Q: The target is a cold shock domain-containing protein from Campylobacterales, possibly just one domain of it: MTGQVIAFDNETNEGWILGKNNKKYSFHIGEWLSECKIVVGQKIYYEIEEDEARNIQVYKAIFSFRVDVCVVE

The starting binder is a nanobody: EVQLLESGGGEVQPGGSLRLSCAASGFTLSGYSSSWYRQAPGKQREWVSHIISESPIMYAESVKGRFTISRDNAKNTLYLQMSSLRAEDTAVYYCARAREVRGRLYKVWGQGTLVTVKP

Predicted structure:
């Protein structure tokens, strides 16, 4: 599934994503698998288990393909 | 075959220190995030620490100021330096890292190393 990061709370180590299905899912930092810094607006792949996002991975669309690219500032 | 092997566990007195290691084989540590988890007897596995390349290192509140996560990409090894150990730190400690399969990332677990803090 694809979506984007909409929030991350450093105090709880939890964040929220908005899926392309217009649903919101929470995630814990332990599910963030990419080396990229967590940034609001960042596009991600994810899986849903028990209403939470898991195995979160950053990507960037290049032409018609999506590749795992760290877009970090 | 991808494998994670933790080591460095053992018995220690309260206030003592241990350094855990997690050696990876079959893939490189760099390019993906890494973390430590622990599981005390009769409890669920809980997150301890997480490291990513550009972000601040993150810790569970119960270990902040006492534990330090680090990694050595040249040795393909993740570390957890533990200090000021307490009885409640007694657990099997697991490392976890990403594995890529067909362009997707999935979490991979080590077998664990036991840390016992005895009075």
């Amino acid at each position: 599934m694809t979506g984007q990061v909409i929030a991350f709370d450093n105090e709880t180590n939890e964040g929220w994503i908005l899926g392309k299905n217009n649903k919101k899912y929470s995630f814990h930092i332990g599910e963030w698998l990419s080396e990229c810094k967590i940034v609001v607006g960042q596009k991600i792949y994810y899986e849903i288990e028990e209403d939470e996002a898991r195995n979160i991975q950053v990507y960037k669309a290049i032409f018609s393909f999506r590749v795992d690219v760290c877009v970090v500032e | 075959e991808v494998q994670l092997l933790e080591s460095g566990g053992g018995e220690v007195q309260p206030g003592g220190s241990l350094r855990l290691s997690c050696a990876a084989s079959g893939f490189t540590l760099s390019g993906y995030s890494s973390s430590w988890y622990r599981q005390a007897p009769g409890k669920q596995r809980e997150w301890v620490s997480h490291i990513i390349s550009e972000s601040p290192i993150m810790y569970a509140e119960s270990v902040k100021g006492r534990f330090t996560i680090s990694r050595d990409n040249a040795k393909n090894t993740l570390y957890l330096q533990m200090s000021s150990l307490r009885a409640e730190d007694t657990a099997v400690y697991y490392c976890a890292r990403a594995r890529e399969v067909r362009g997707r990332l999935y979490k991979v677990w080590g077998q664990g190393t036991l840390v016992t803090v005895k009075p």

How does it sit on the target?

A: All structures and outcomes here are computed predictions, not measurements. Numbering is sequential along each chain, with no antibody scheme.

The binder's S33, in CDR1, hydrogen-bonds to the backbone of target W32 and L33. Framework W47 and CDR2 residues H50 and M58 gather around target I29. CDR3 covers target L33 and Q57, and its K107 forms a salt bridge with target E31. This is the first template, the design on which mutants are built until one improves on it.

Q: Is binding lost with S to D at position 55 and L to K at position 105? S55 grazes target K37 and I38, and L105 lies against target L33 and Q57.

A: No, it's predicted to be preserved, and the template stays. D55 pairs with target K37. K105 keeps leucine's contacts and pairs with target D68, but sits near the target's positive K60. That repulsion, and a hydrogen bond lost at binder S33, may offset the new salt bridges.

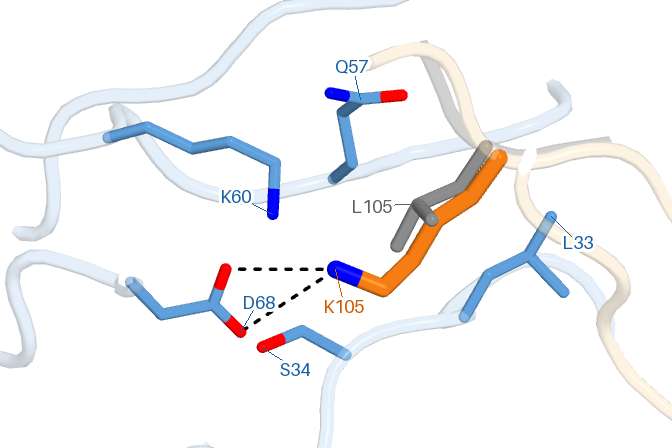
L to K at position 105, with the old side chain gray, the new one orange, and target L33, Q57, K60 and D68 blue. Only one of the repeated predictions is pictured each time, with dashes for its possible hydrogen bonds; a bond that most other predictions lack is treated as absent in the text.

Q: Does S to G at position 55, beside target K37 and I38, compromise binding?

A: No, it matches the template in the prediction. Glycine makes no lasting contact, suggesting that serine contributes little.

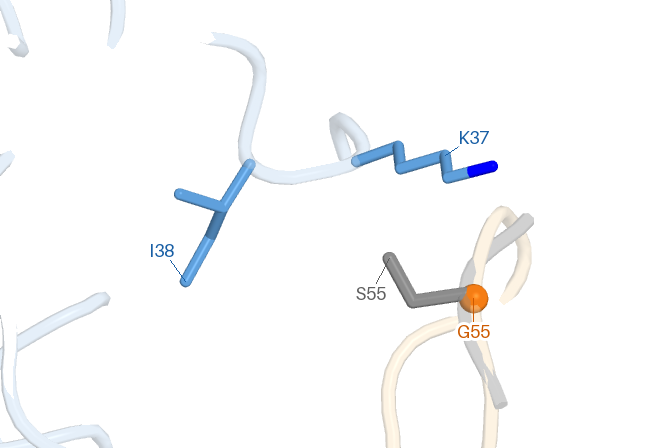
S to G at position 55, with target K37 and I38.

Q: Is S to Y at position 55, in that same spot, better, worse or a tie?

A: A predicted tie. Binder M58 gains contact with target N13, but the tyrosine finds no steady partner, so position 55 looks peripheral.

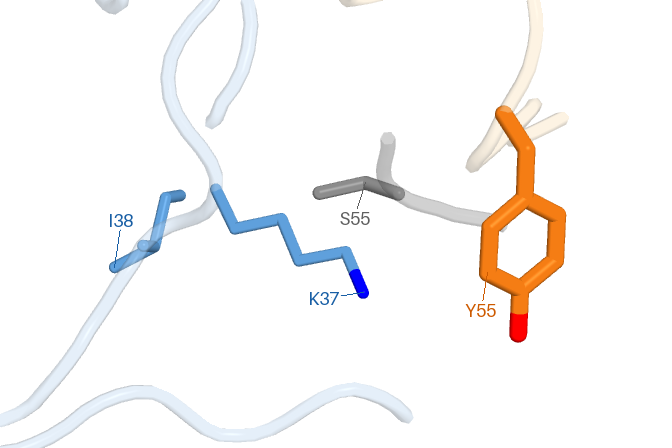
S to Y at position 55, with target K37 and I38.

Q: Is binding lost with H to L at position 50 and Y to I at position 106? H50 touches target I29 and G30 and hydrogen-bonds to the W32 backbone; Y106 skims target L33, E47 and N55.

A: Yes, predicted binding declines sharply. No reliable pose emerges, so contacts cannot show which mutation is responsible.

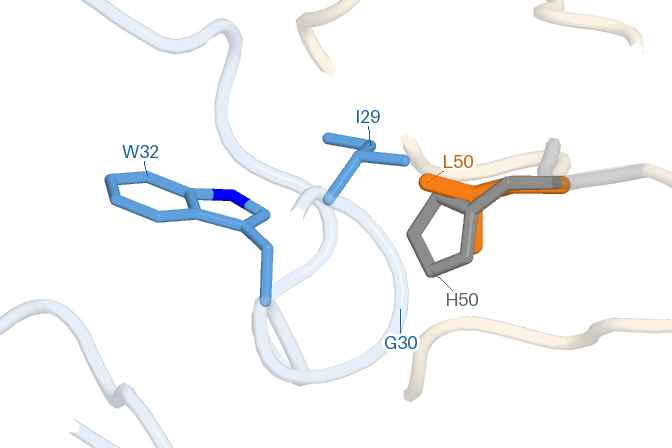
H to L at position 50, overlaid on the template's pose, with target I29, G30 and W32.

Q: M58 rests on target F8 and I29. Does M to Y at position 58 compromise binding?

A: No, it's a predicted improvement, and this mutant becomes the template. Y58 keeps both partners, while binder I52 reaches target C36 and binder Y59 gains a backbone hydrogen bond with target N13. A rigid aromatic ring probably suits this hydrophobic patch better than flexible methionine.

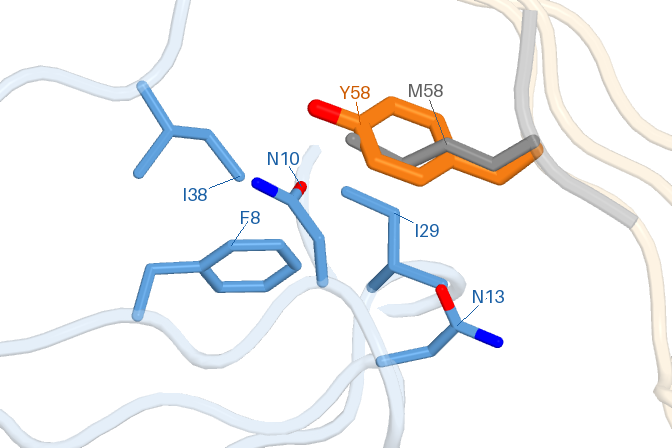
M to Y at position 58, with target F8, N13 and I29.

Q: How would you tag S to G at position 55 with A to P at position 98: better, worse or tie? S55 brushes target K37, and A98 meets target L33.

A: A tie, as modelled. P98 still meets target L33, so a compact ring apparently fits. New hydrogen bonds from binder S33 and Y106 may balance contacts lost at I52, Y59 and R104.

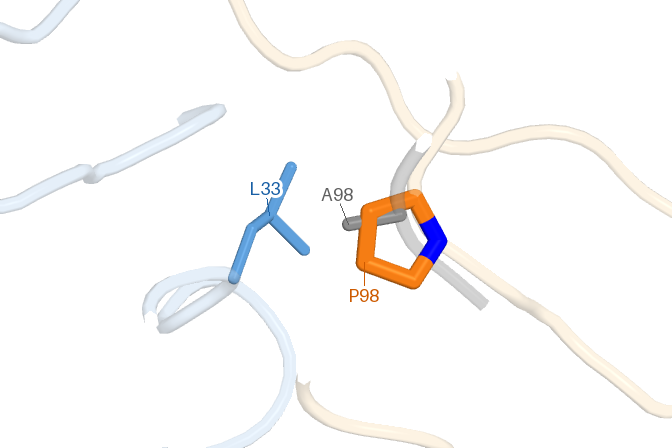
A to P at position 98, with target L33.

Q: Is binding lost with S to G at position 55, near target K37, and Y to H at position 58, on target F8 and I29?

A: Yes, it's expected to decline. H58 keeps those partners and hydrogen-bonds to target N13, but binder I52 loses target W32 and C36. Since G55 alone is neutral in the starting design, the smaller, more polar ring is the likelier cause.

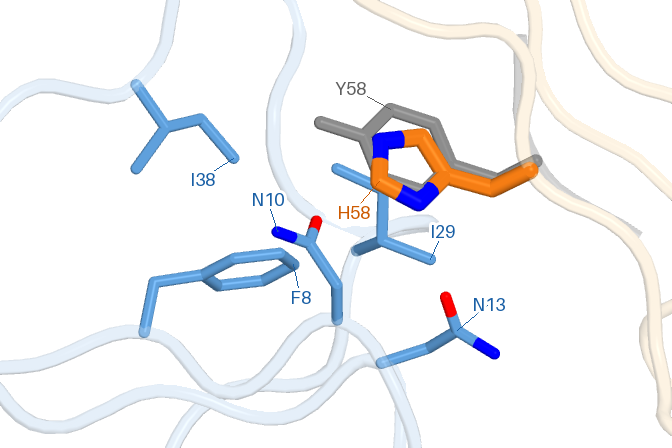
Y to H at position 58, with target F8, N13 and I29.

Q: Does Y to R at position 58, on that same patch, with R to K at position 104 compromise binding? In this template, R104 pairs with target E47.

A: Yes, predicted binding is weaker. R58 hydrogen-bonds to target N10 and keeps I29 but leaves F8, while K104 only grazes target Q57. Losing either the aromatic packing or the salt bridge could explain it.

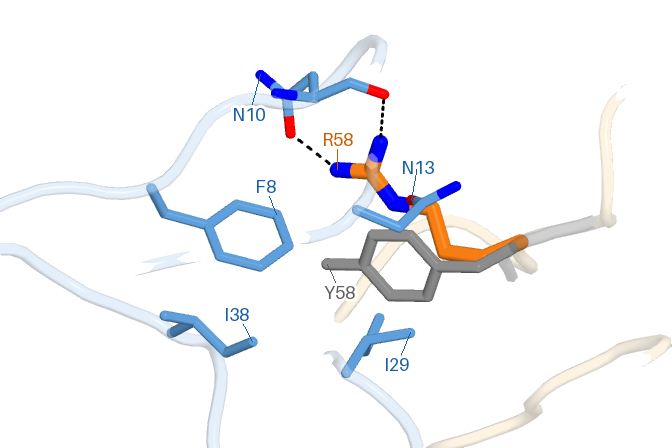
Y to R at position 58, with target F8, N10 and I29.

Q: Better, worse or tie for Y to D at position 106 with K to F at position 107? Y106 skims target L33, E47 and N55; K107 engages target G30, E31 and L33.

A: Far worse in the prediction, with no dependable pose. Phenylalanine cannot replace lysine's salt bridge, and aspartate may repel target E47; either could matter.

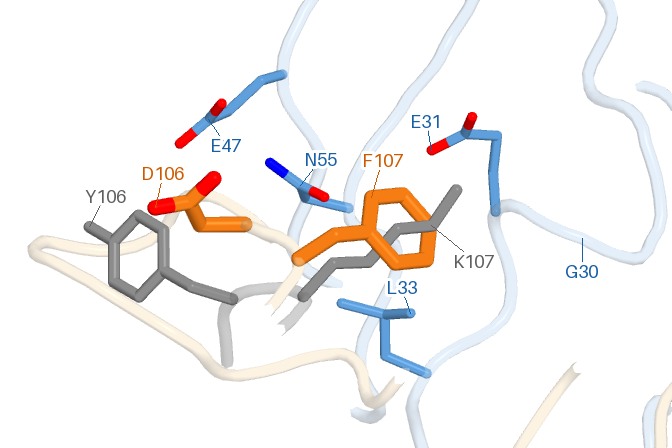
Y to D at position 106 and K to F at position 107, overlaid on the template's pose, with target G30, E31 and E47.

Q: Is binding lost with P to N at position 56 and L to A at position 105? P56 leans on target K37, and L105 on target L33 and Q57.

A: No, predicted binding is gained, and both mutations enter the template. N56 hardly reaches target K37. A105 keeps leucine's partners and its backbone hydrogen bond to target Q57, and binder K107 adds one to target N55. CDR3 may settle more closely, though neither mutation can be credited alone.

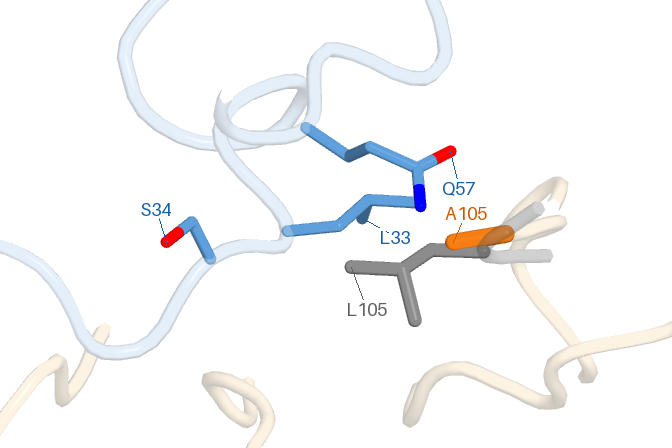
L to A at position 105, with target L33, S34 and Q57.

Q: Does N to E at position 56, beside target K37, with A to L at position 98, on target L33, compromise binding?

A: Yes, severely, according to the prediction. E56 contacts target K37 and L98 stays on target L33, but binder K107 loses its bond to target N55. Leucine may crowd the loop, although the contacts hardly explain so large a drop.

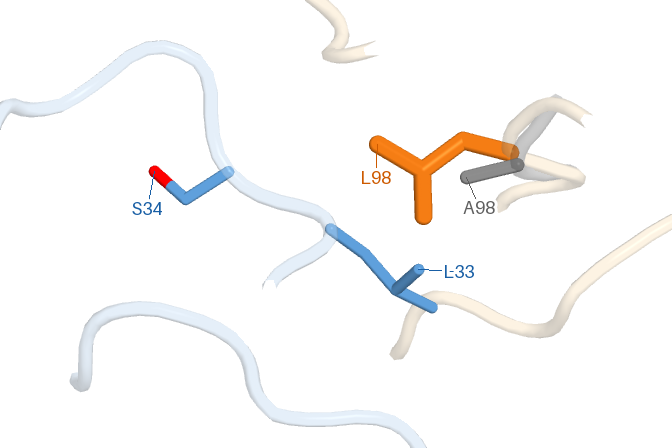
A to L at position 98, with target L33 and S34.

Q: How does Y to L at position 58 with Y to Q at position 106 rate? Y58 covers target F8 and I29, and Y106 now rests on target E47.

A: Far worse, as computed, and without a settled pose. Removing two aromatic rings plausibly costs packing, but their shares cannot be separated.

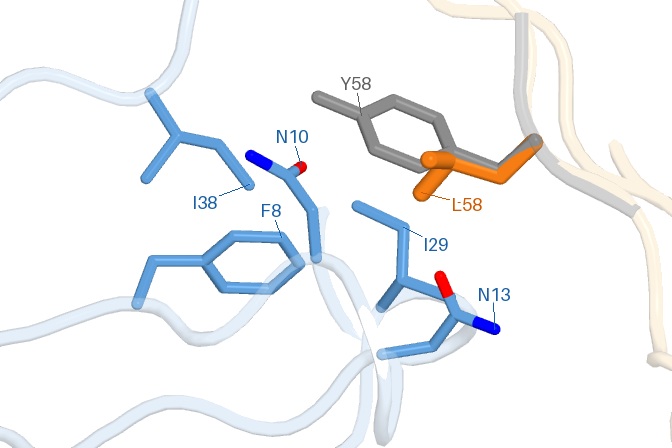
Y to L at position 58, overlaid on the template's pose, with target F8 and I29.

Q: Is binding lost with Y to A at position 59 and R to N at position 104? Y59 now just brushes target N13, and R104 target Y45, Y46, E47 and Q57.

A: Yes, predicted binding falls steeply, leaving no trustworthy pose. Such light contacts don't explain it; these residues may help shape the binder's loops.

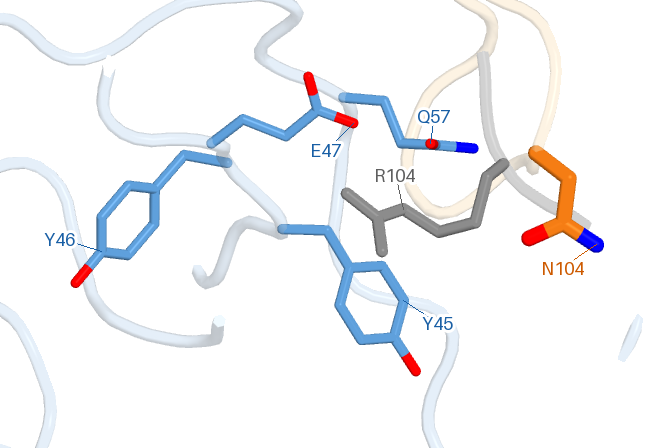
R to N at position 104, overlaid on the template's pose, with target Y45, Y46, E47 and Q57.

Q: Does A to S at position 105 with K to N at position 107 compromise binding? A105 touches target L33 and Q57; K107 bonds to target G30, E31 and N55.

A: Yes, modelled binding is much weaker, and the placement is uncertain. Short, neutral asparagine cannot form the salt bridge with target E31, a plausible cause, though serine may contribute.

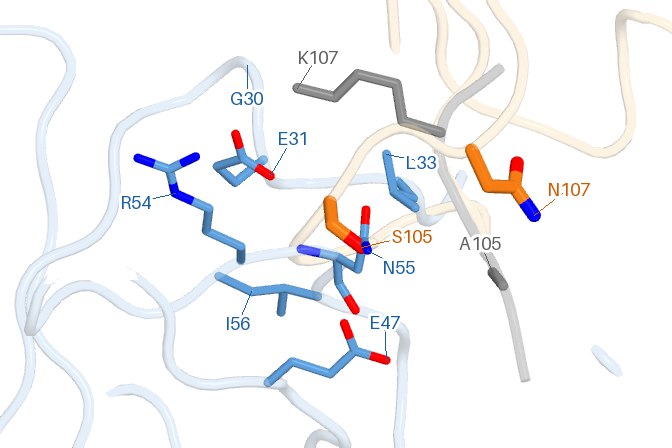
A to S at position 105 and K to N at position 107, overlaid on the template's pose, with target E31, L33 and N55.

Q: Better, worse or tie for Y to W at position 58, on target F8 and I29, with R to H at position 104, loosely beside target Y45 and E47?

A: Worse, by prediction. W58 keeps both partners and H104 lies against target Y45, so the contacts offer no clear reason. Tryptophan's bulk or the loss of arginine's charge might matter.

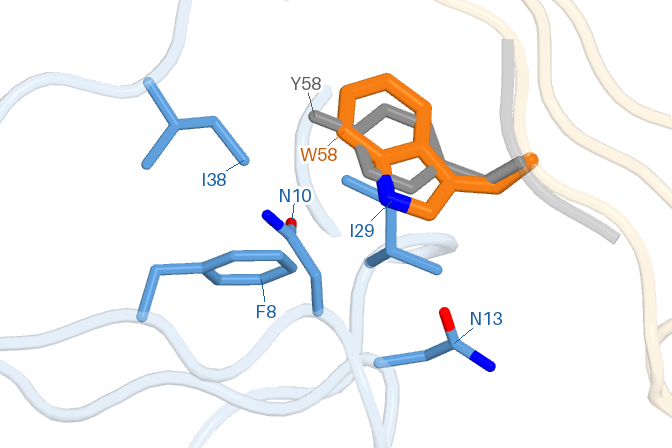
Y to W at position 58, with target F8 and I29.

Q: Is binding lost with A to D at position 105, on target L33 and Q57, and K to L at position 107, where lysine holds target G30, E31 and N55?

A: Yes, it's expected to drop greatly, and no convincing pose appears. Leucine cannot pair with target E31, and aspartate may be poorly accommodated beside the target's hydrophobic L33.

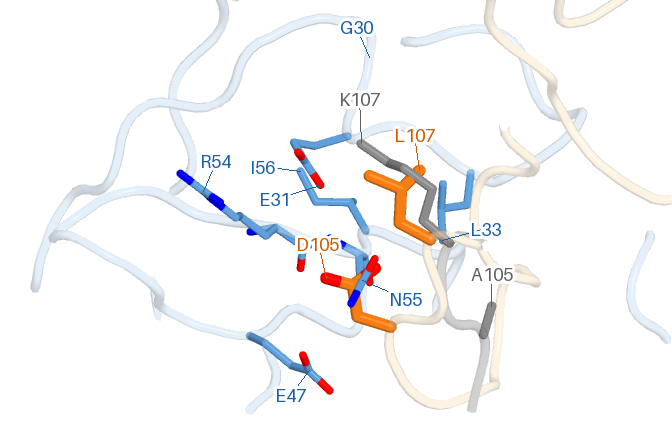
A to D at position 105 and K to L at position 107, overlaid on the template's pose, with target E31, L33 and N55.

Q: Does E to R at position 100 with K to S at position 107 compromise binding? E100 pairs with target K60, and K107 with target E31.

A: Yes, predicted binding suffers heavily, with no well-defined pose. Neither salt bridge can survive these mutations, and arginine may also repel target K60.

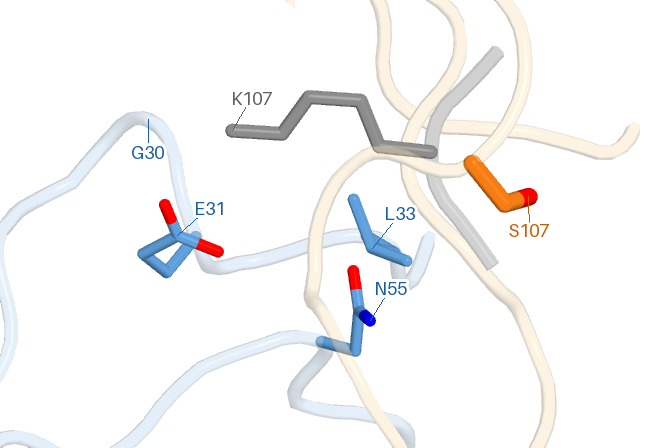
K to S at position 107, overlaid on the template's pose, with target G30, E31, L33 and N55.

Q: Which tag fits S to N at position 33 with A to V at position 105? S33 bonds to the backbone of target W32 and L33, and A105 touches target L33 and Q57.

A: Worse, as modelled. N33 bonds to the backbone of target W32 and S34, but no longer L33. V105 keeps alanine's contacts, while binder K107 loses target N55. Either larger side chain could disturb the close backbone fit.

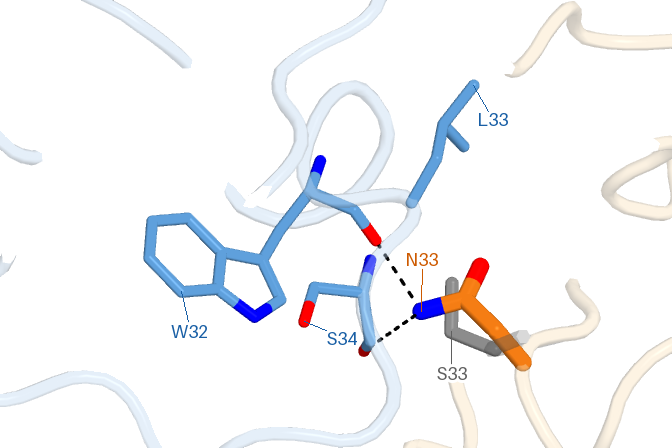
S to N at position 33, with target W32, L33 and S34.

Q: Is binding lost with H to I at position 50 and G to Q at position 103? H50 touches target I29 and G30 and bonds to the I29 and W32 backbone; G103 has a backbone hydrogen bond with target Q57.

A: No, it's predicted to improve, and this mutant becomes the template. Those hydrogen bonds go, but I50 rests on target I29 and Q103 on target R66. Binder Y37 bonds to the target's G30 backbone, binder I52 reaches target I29, and binder E100 pairs with target R66. These gains probably outweigh the losses, with each mutation's share unknown.

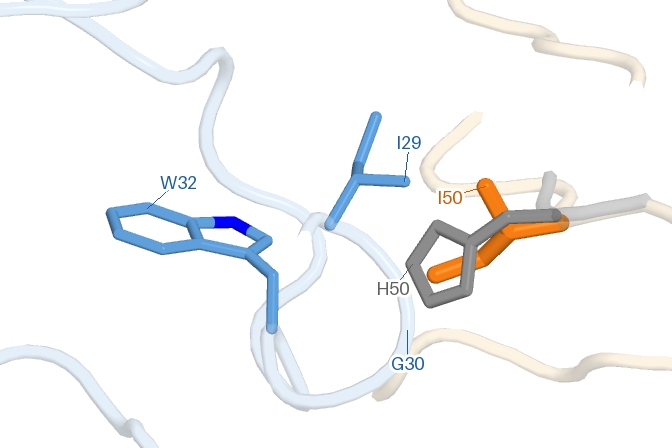
H to I at position 50, with target I29, G30 and W32.

Q: Which design is best overall?

A: That latest template: EVQLLESGGGEVQPGGSLRLSCAASGFTLSGYSSSWYRQAPGKQREWVSIIISESNIYYAESVKGRFTISRDNAKNTLYLQMSSLRAEDTAVYYCARAREVRQRAYKVWGQGTLVTVKP

It carries I50, N56, Y58, Q103 and A105, and is predicted to bind far better than the start, with a confidently modelled interface.

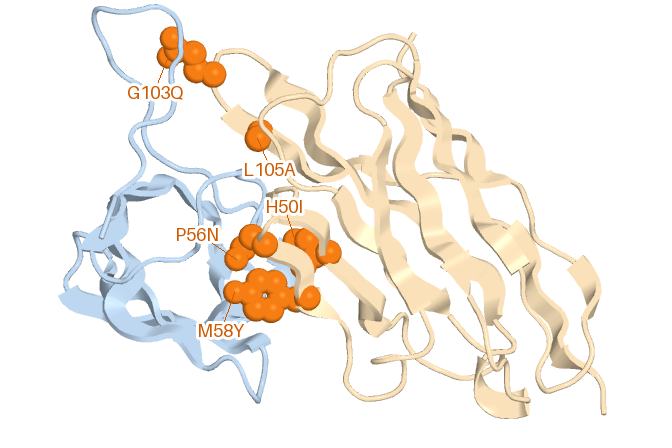
The final complex, with the target pale blue, the binder pale orange and side chains that differ from the start as orange spheres.

Q: What does this target want from a binder?

A: The predictions favor hydrophobic cover for target I29 from binder W47, I50, I52 and Y58, with Y58 also on target F8. That tyrosine is the only gain traced to a single mutation. Around target L33 they favor compact binder residues: serine at 33 for backbone hydrogen bonds, alanine or proline at 98, and alanine at 105, though longer residues also fit there. They also favor complementary charges, with binder K107 facing target E31 and binder E100 facing target R66. Binder position 55 tolerates varied side chains.

They argue against replacing binder K107, Y58 or Y106, and against leucine at 98, and suggest caution with binder Y59 and R104. These warnings all come from paired mutations, so they are firmest where losses recur, as at positions 58 and 107.